Client: The target is the FlbT protein from Alphaproteobacteria: MPLLIDLKPGEKVIINGAVIENAGANTKLRIHNESNILRQKEILTNEDTATPAARVYFCLQCAYIFPDKRDHYLNLFAHYLVEYLEACPSAVEIGQEIRDEVQAGLYYKALKSSRKLLKHETEVLNQLEKAAQQWNAKLGETPARDDSQG

The starting design is a 94-residue minibinder: MSEEELRKKIQSLMETLWALYQIAKIQAEDSKELEEVYKRFKELFDASSLRVQEEAAKALDSNYNALMGAKNMKKGMINLLETLIETIKEAAAQ

The two are predicted to dock like this:
């Protein structure tokens, strides 16, 4: 089934490793053949790889969009994923899902599942903020707290 | 707090510490000192009793805001890890 992609001016899509930008008015692309496609909102840039989970996602992204370099990037992906899961056992189920999908050759599905690892990492990083609030509440019912937004 | 609840809380805090350490390592142009300090912390922490680990986790929680205020994330993380190492050594001497 052909894939229809809407592109606003300046939006990018990656198709089989080629970075394509719409330099004109709103347009649509119809892709008739099986292709490795990432839309703008799915693309992680090198500057975005500042966290361990982002490194996992970036390597898997590269493995998906560059078939001729896939083995290289899958090796890096596996190394970073093992490192993450050894340090963060709470993500083990997410990691197993990603590994199963990669083993099945479902690289785009694996890439989508690896977004759960990004979310898990955000939750991991936020735990210190939550703990500090919990201890402050116990210490004296601080009346001057003005963080009322949820 | 039950021992099981304490172990889960410690695991969660150590996951957070690892993630912060990795962010600092990735951003650093020279991460050798940071890696050495983290390895030393982790060796001491893993060899410690649950009571000592709890003291380290409390120290992490108490010092988090100083890390978040640091201009240089690598330097801030090294200082935090050294504080945790000192906490482990003091608690283990009890």
């Amino acid at each position: 089934m052909p894939l229809l992609i809407d592109l606003k001016p300046g939006e990018k899509v990656i198709i089989n490793g080629a970075v394509i930008e719409n330099a004109g008015a709103n347009t649509k692309l119809r892709i008739h053949n099986e292709s490795n496609i990432l839309r703008q909102k799915e693309i992680l840039t090198n500057e975005d790889t500042a966290t361990p989970a982002a490194r996992v996602y970036f390597c898997l992204q590269c493995a998906y969009i560059f078939p001729d370099k896939r083995d290289h990037y899958l090796n890096l992906f596996a190394h970073y994923l093992v490192e993450y899961l050894e340090a963060c056992p709470s993500a083990v189920e997410i990691g197993q899902e990603i590994r199963d999908e990669v083993q099945a050759g479902l690289y785009y599905k694996a890439l989508k599942s690896s977004r759960k690892l990004l979310k898990h990492e955000t939750e991991v990083l936020n735990q210190l903020e939550k703990a500090a609030q919990q201890w402050n509440a116990k210490l004296g019912e601080t009346p001057a707290r003005d963080d009322s937004q949820g | 707090m039950s021992e099981e609840e304490l172990r889960k809380k410690i695991q969660s805090l150590m996951e957070t510490l690892w993630a912060l350490y990795q962010i600092a390592k990735i951003q650093a142009e020279d991460s050798k000192e940071l890696e050495e300090v983290y390895k030393r912390f982790k060796e001491l922490f893993d060899a410690s009793s649950l009571r000592v680990q709890e003291e380290a986790a409390k120290a992490l929680d108490s010092n988090y805001n100083a890390l978040m205020g640091a201009k240089n994330m690598k330097k801030g993380m090294i200082n935090l890890l050294e504080t945790l190492i000192e906490t482990i050594k003091e608690a283990a001497a009890q």

Where do they meet?

Consultant: Binder helix 1 lies across FlbT's Pro52, the stretch from Glu83 to Ser90, and a hydrophobic helix face bearing Val124, Leu125 and Leu128. Binder helix 3 follows that face toward Trp135. All structures and binding effects here are computed, not measured.

Client: The first step is K58L/Y64I. Binder Lys58 rests on target Trp135, and Tyr64 on target Leu128. Does this strengthen predicted binding?

Consultant: No, predicted binding gets far weaker. The variant has no reliable placement on FlbT, so contacts cannot explain the loss. The starting design remains the current lead.

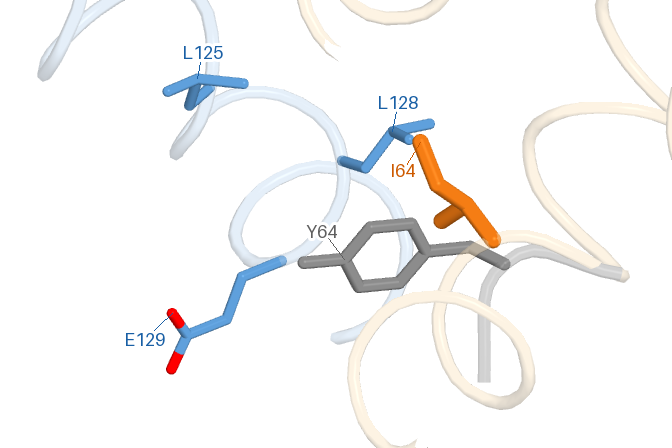
Y64I overlaid on the earlier pose near target Leu125, Leu128 and Glu129, with the old side chain gray, the new orange and target residues blue. Only one of the repeated predictions is pictured each time, with dashes for its possible hydrogen bonds; only those that persist from model to model count as bonds in the text.

Client: What happens with L13W/E15N? Leu13 touches target Leu128, while Glu15 lies against target Cys88 and Pro89 and hydrogen-bonds to Ser90.

Consultant: Binding is predicted to deteriorate sharply, leaving the pose uncertain, so neither mutation stays. Tryptophan may be too bulky there, or asparagine too short to reach FlbT's Ser90.

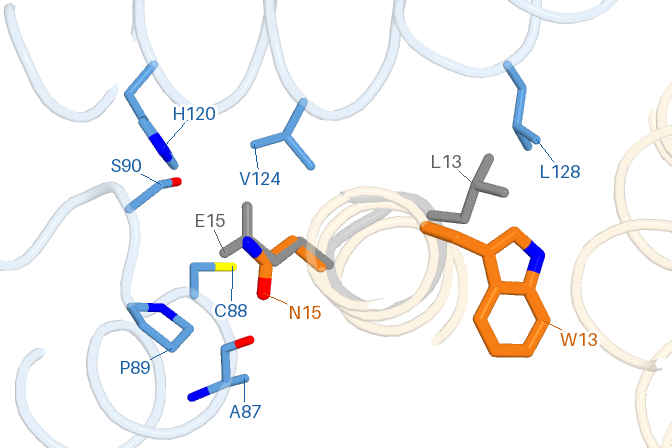
L13W/E15N overlaid on the earlier pose near target Cys88, Pro89, Ser90 and Leu128.

Client: Is T16G/W18Y/D61P better or worse? Thr16 contacts target Val124, Leu125 and Leu128; Trp18 covers target Pro52, Glu83, Tyr84, Ala87 and Cys88; Asp61 meets target Ala131 and Trp135.

Consultant: Far better in the prediction, making it the current lead. Gly16 only grazes the target, Tyr18 keeps target Pro52, Tyr84 and Ala87, and Pro61 keeps target Ala131. Despite these reduced contacts, binder Leu20, Ser62 and Tyr64 gain new ones. Removing threonine may let the helices settle together, but no mutation can be credited alone.

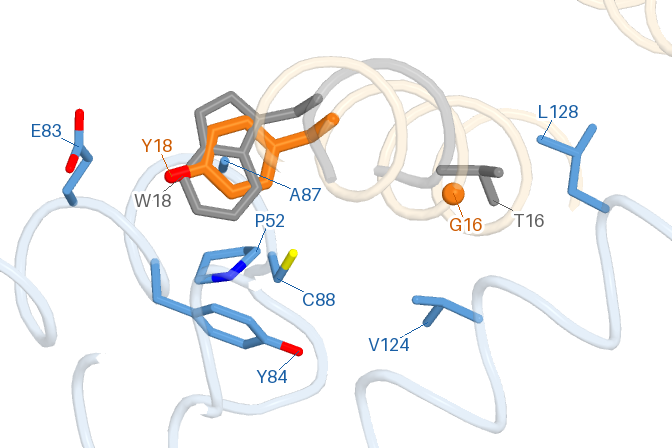
T16G/W18Y near target Pro52, Tyr84, Ala87, Val124 and Leu128.

Client: Does Y18W/I26Q strengthen predicted binding? Tyr18 sits as you describe, and Ile26 lies against target Ala50, Thr51, Pro52 and Arg55.

Consultant: Yes, modelled binding strengthens, and both mutations carry forward. Trp18 regains target Glu83 and Cys88, while Gln26 only brushes target Thr49, Ala50 and Arg55. The larger ring plausibly covers its patch better, though glutamine may also suit the polar edge.

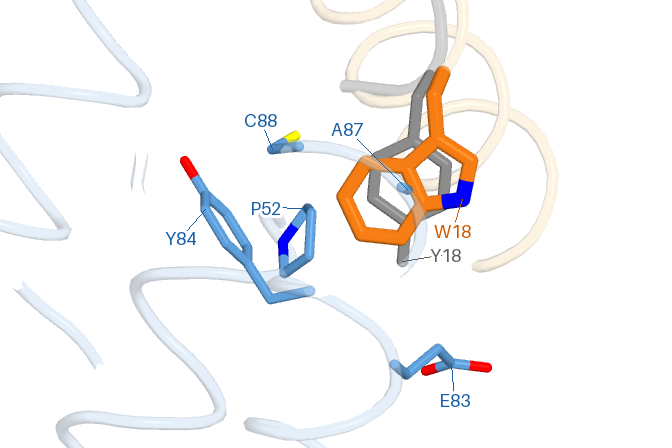
Y18W beside target Pro52, Glu83, Tyr84, Ala87 and Cys88.

Client: What happens with E15I/Y64R/N65Q? Glu15 hydrogen-bonds to target Ser90, Tyr64 contacts target Leu128, Glu129 and Ala132, and Asn65 hydrogen-bonds to target Asn136.

Consultant: Predicted binding falls steeply, and the current lead stands. No dependable pose emerges. Isoleucine cannot make glutamate's side-chain hydrogen bonds, but that is only one possible cause among these changes.

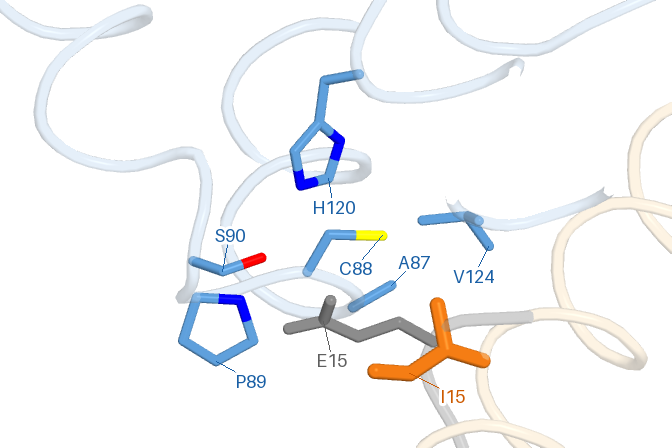
E15I beside target Cys88, Pro89, Ser90 and Val124.

Client: Tell me whether W18V/A19M does better or worse. Trp18 spans the patch around target Tyr84, and Ala19 touches target Leu125.

Consultant: Far worse, by computation, so it is dropped. Val18 reaches only target Ala87, while Met19 meets target Pro52, Tyr84, Glu121 and Leu125. Losing the broad aromatic surface probably outweighs anything methionine adds.

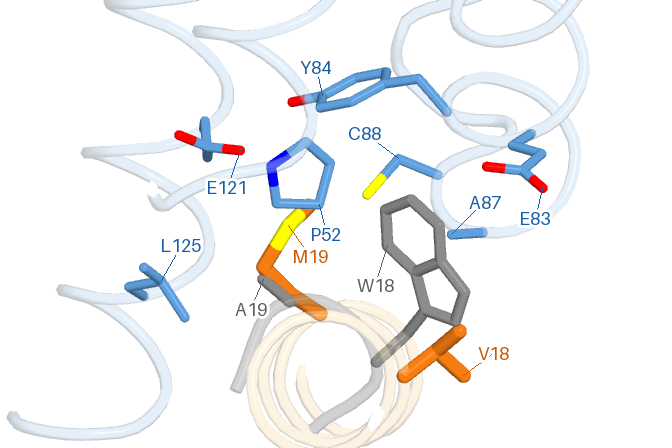
W18V/A19M among target Pro52, Tyr84, Ala87, Glu121 and Leu125.

Client: Does A19I/P61L strengthen predicted binding? Ala19 still touches just target Leu125, and Pro61 now meets target Ala131 and Ala132.

Consultant: Yes, binding is expected to strengthen, and this becomes the current lead. Ile19 nestles among target Pro52, Cys88, Glu121, Val124 and Leu125. Leu61 adds target Trp135, and its backbone hydrogen-bonds to target Asn136. Fuller hydrophobic packing at either position could explain the gain.

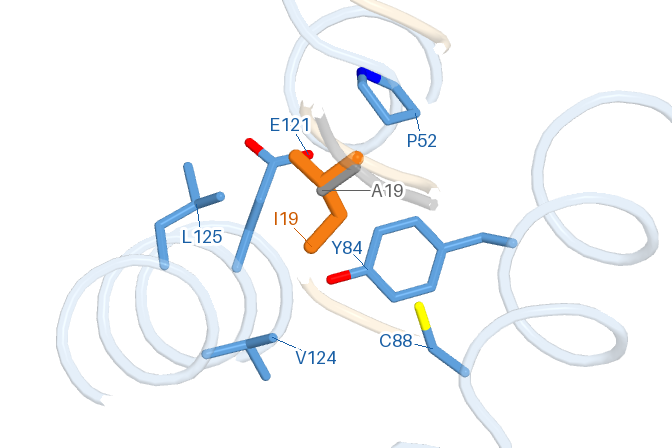
A19I among target Pro52, Cys88, Glu121, Val124 and Leu125.

Client: What happens with K58L/S62D? Lys58 leans on target Trp135, and Ser62 hydrogen-bonds to it.

Consultant: Predicted binding stays about level, so the current lead holds. Leu58 keeps the packing and Asp62 the hydrogen bond, suggesting that each simply does its predecessor's job.

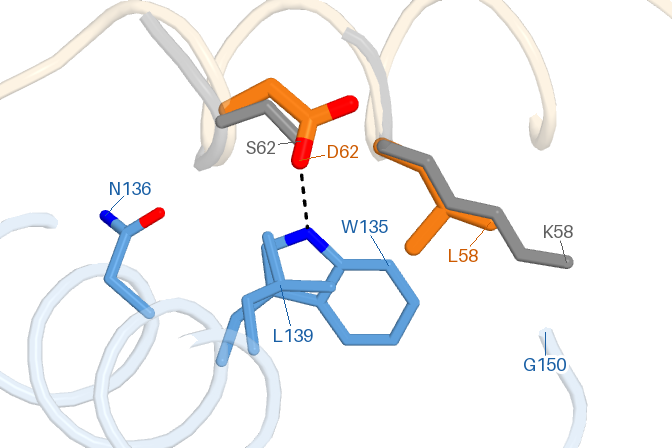
K58L/S62D near target Trp135, Asn136 and Leu139.

Client: Is L20Q/Q26I better or worse? Leu20 sits against target Leu125, and Gln26 now hydrogen-bonds to target Arg55.

Consultant: Much worse in the model, and neither is kept. The binder shifts: Gln20 meets target Leu128, which binder Leu13 and Leu60 lose, and Ile26 returns to its original contacts. Since an earlier lead accommodates Ile26, the likelier cause is a polar amide on the hydrophobic face, though the lost hydrogen bond may contribute.

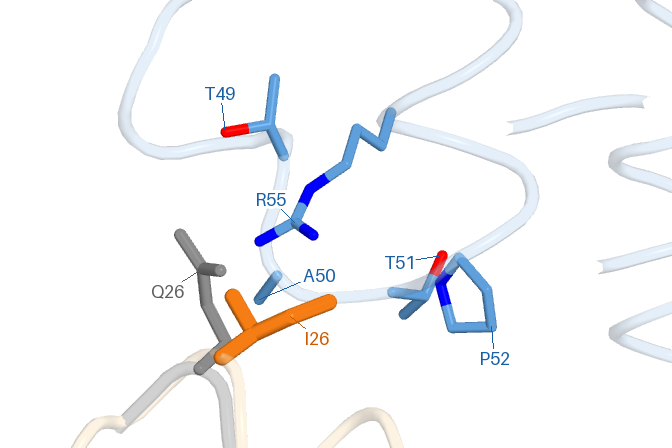
Q26I beside target Ala50, Thr51, Pro52 and Arg55.

Client: Does W18F/I19V strengthen predicted binding? Trp18 and Ile19 fill neighboring patches that share target Pro52 and Cys88.

Consultant: No, computed binding stays about the same, and the current lead remains. Phe18 keeps all of tryptophan's partners, so a smaller aromatic ring appears sufficient. Val19 loses target Cys88 and Val124, perhaps offset by binder Glu15 reaching that valine and Gln22 hydrogen-bonding to target Glu83.

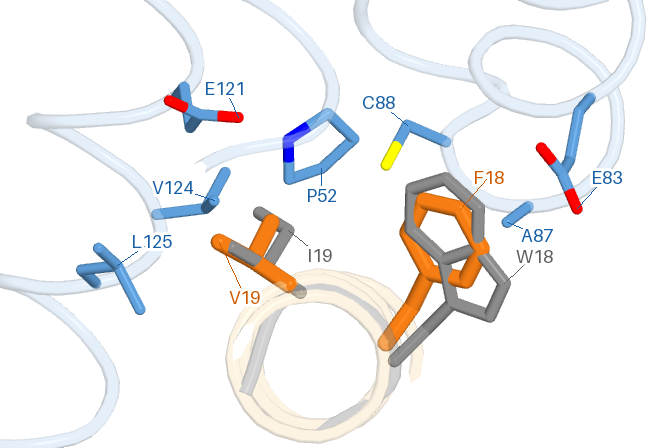
W18F/I19V among target Pro52, Glu83, Cys88, Val124 and Leu125.

Client: What happens with E15Q/K58G/L61K? Glu15 hydrogen-bonds to target Ser90, while Lys58 and Leu61 both touch target Trp135.

Consultant: Binding is predicted to stay level, so nothing carries forward. Gln15 preserves the hydrogen bonds, suggesting that the charge is dispensable. Lys61 keeps leucine's contacts, presumably through its hydrocarbon stem, and Gly58 hardly reaches the tryptophan.

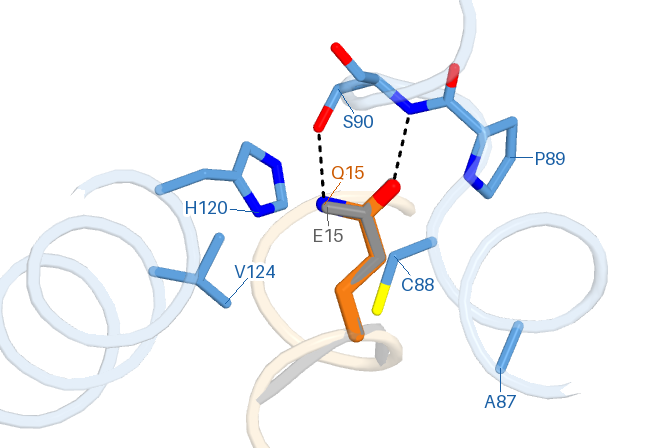
E15Q beside target Cys88, Pro89 and Ser90.

Client: Is the next step, E15M/L17F, better or worse? Glu15 holds the target's Cys88 to Ser90 loop, and Leu17 only skims target Leu128.

Consultant: Neither; predicted binding looks about equal, and the current lead stays. Met15 gives up the hydrogen bonds but lies against that loop and target Val124, so packing may compensate. Phe17 remains peripheral.

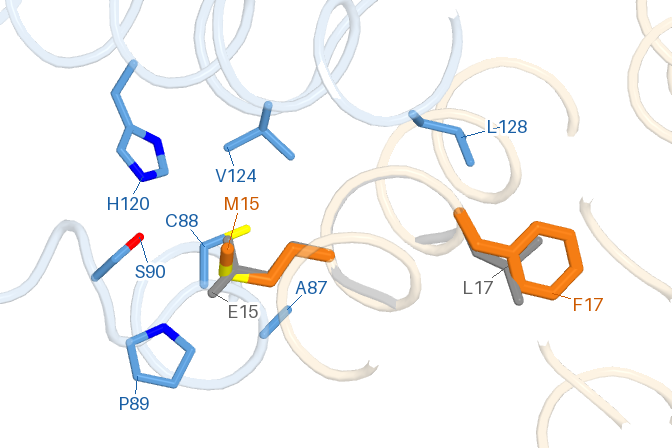
E15M/L17F near target Cys88, Pro89, Ser90, Val124 and Leu128.

Client: Does I19V/Q26M/K58R strengthen predicted binding? Ile19 sits between target Pro52 and Leu125, Gln26 hydrogen-bonds to target Arg55, and Lys58 touches target Trp135.

Consultant: No, modelled binding is about unchanged, and none is adopted. Val19 again loses some reach, Met26 trades the hydrogen bond for packing around target Thr51 and Arg55, and Arg58 stays on the tryptophan. These look like roughly even exchanges.

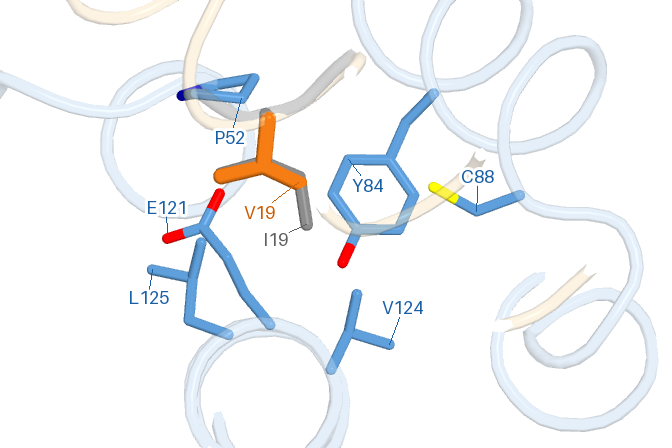
I19V among target Pro52, Cys88, Glu121, Val124 and Leu125.

Client: What happens with L20F/Y64R? Leu20 touches target Leu125, and Tyr64 lies over target Leu128, Glu129 and Ala132.

Consultant: Expected binding stays level, leaving the current lead in place. Phe20 spans target Leu125 and Leu128, while Arg64 keeps target Leu128 and Ala132 and forms a salt bridge with Glu129. The cost of stripping water from those charges may cancel their attraction.

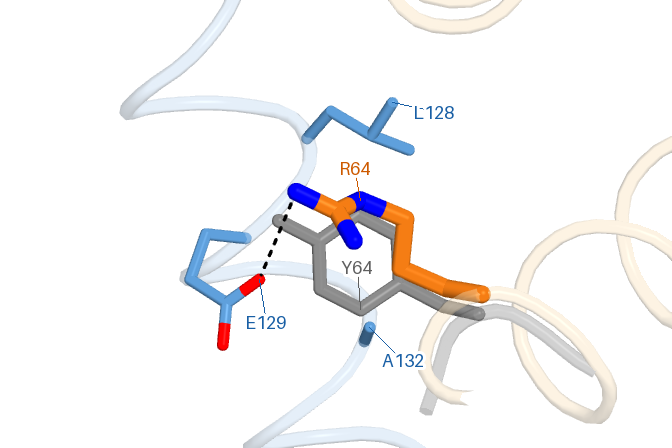
Y64R beside target Leu128, Glu129 and Ala132.

Client: Tell me whether Q22K/S62K does better or worse. Gln22 touches target Pro52 and hydrogen-bonds to Arg55; Ser62 hydrogen-bonds to target Trp135.

Consultant: Neither; the prediction is about equal, so both are set aside. Lys22 keeps target Pro52 and forms a salt bridge with Glu83, while Lys62 makes only glancing contact. The new charge pair may just balance the lost hydrogen bonds.

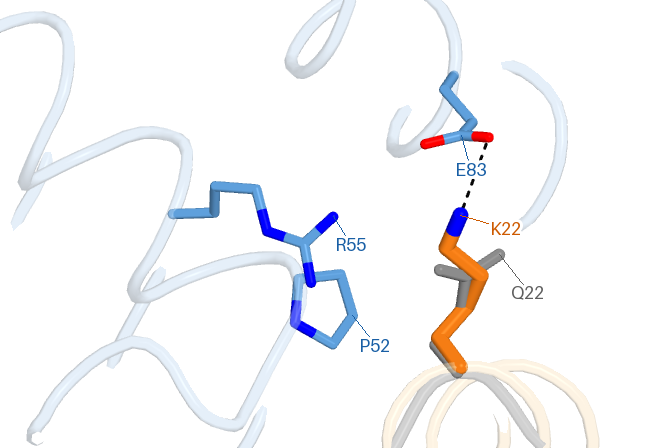
Q22K beside target Pro52, Arg55 and Glu83.

Client: Which design ranks highest overall?

Consultant: The one carrying T16G/A19I/I26Q/D61L relative to the start. It is predicted to bind far better, with a confidently modelled interface: MSEEELRKKIQSLMEGLWILYQIAKQQAEDSKELEEVYKRFKELFDASSLRVQEEAAKALLSNYNALMGAKNMKKGMINLLETLIETIKEAAAQ

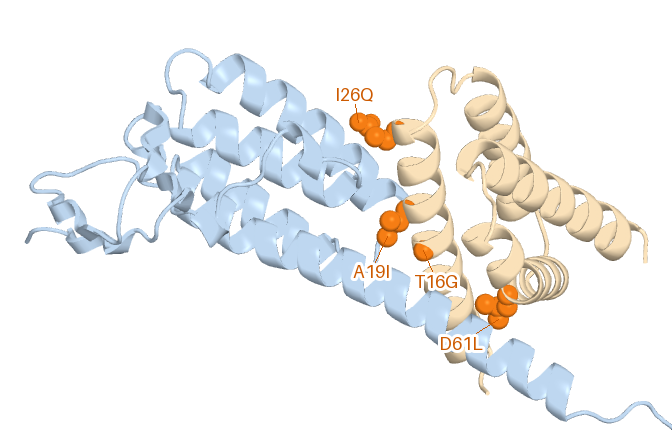
The final complex, with FlbT pale blue, the binder pale orange and side chains that differ from the start as orange spheres.

Client: So what does FlbT want from a binder?

Consultant: On binder helix 1, the predictions favor an aromatic ring at 18, tryptophan or phenylalanine, over target Pro52 and Tyr84. Next to it they favor isoleucine or valine at 19 and leucine or phenylalanine at 20, facing target Leu125. Glycine at 16 accompanies the largest gain, though it is never tested alone. Position 15 seems to need a long, flexible side chain for FlbT's Ser90 loop: glutamate, glutamine or methionine.

On helix 3, they favor leucine or lysine at 61, reaching target Trp135, and tyrosine or arginine at 64, over target Leu128. Binder positions 22, 26, 58 and 62 tolerate some variety, and variants with added salt bridges show no clear gain.

They disfavor variants with a small residue at 18, a polar one at 20, tryptophan at 13, asparagine or isoleucine at 15, or isoleucine at 64. Each of those comes with other mutations, so the individual blame remains an inference.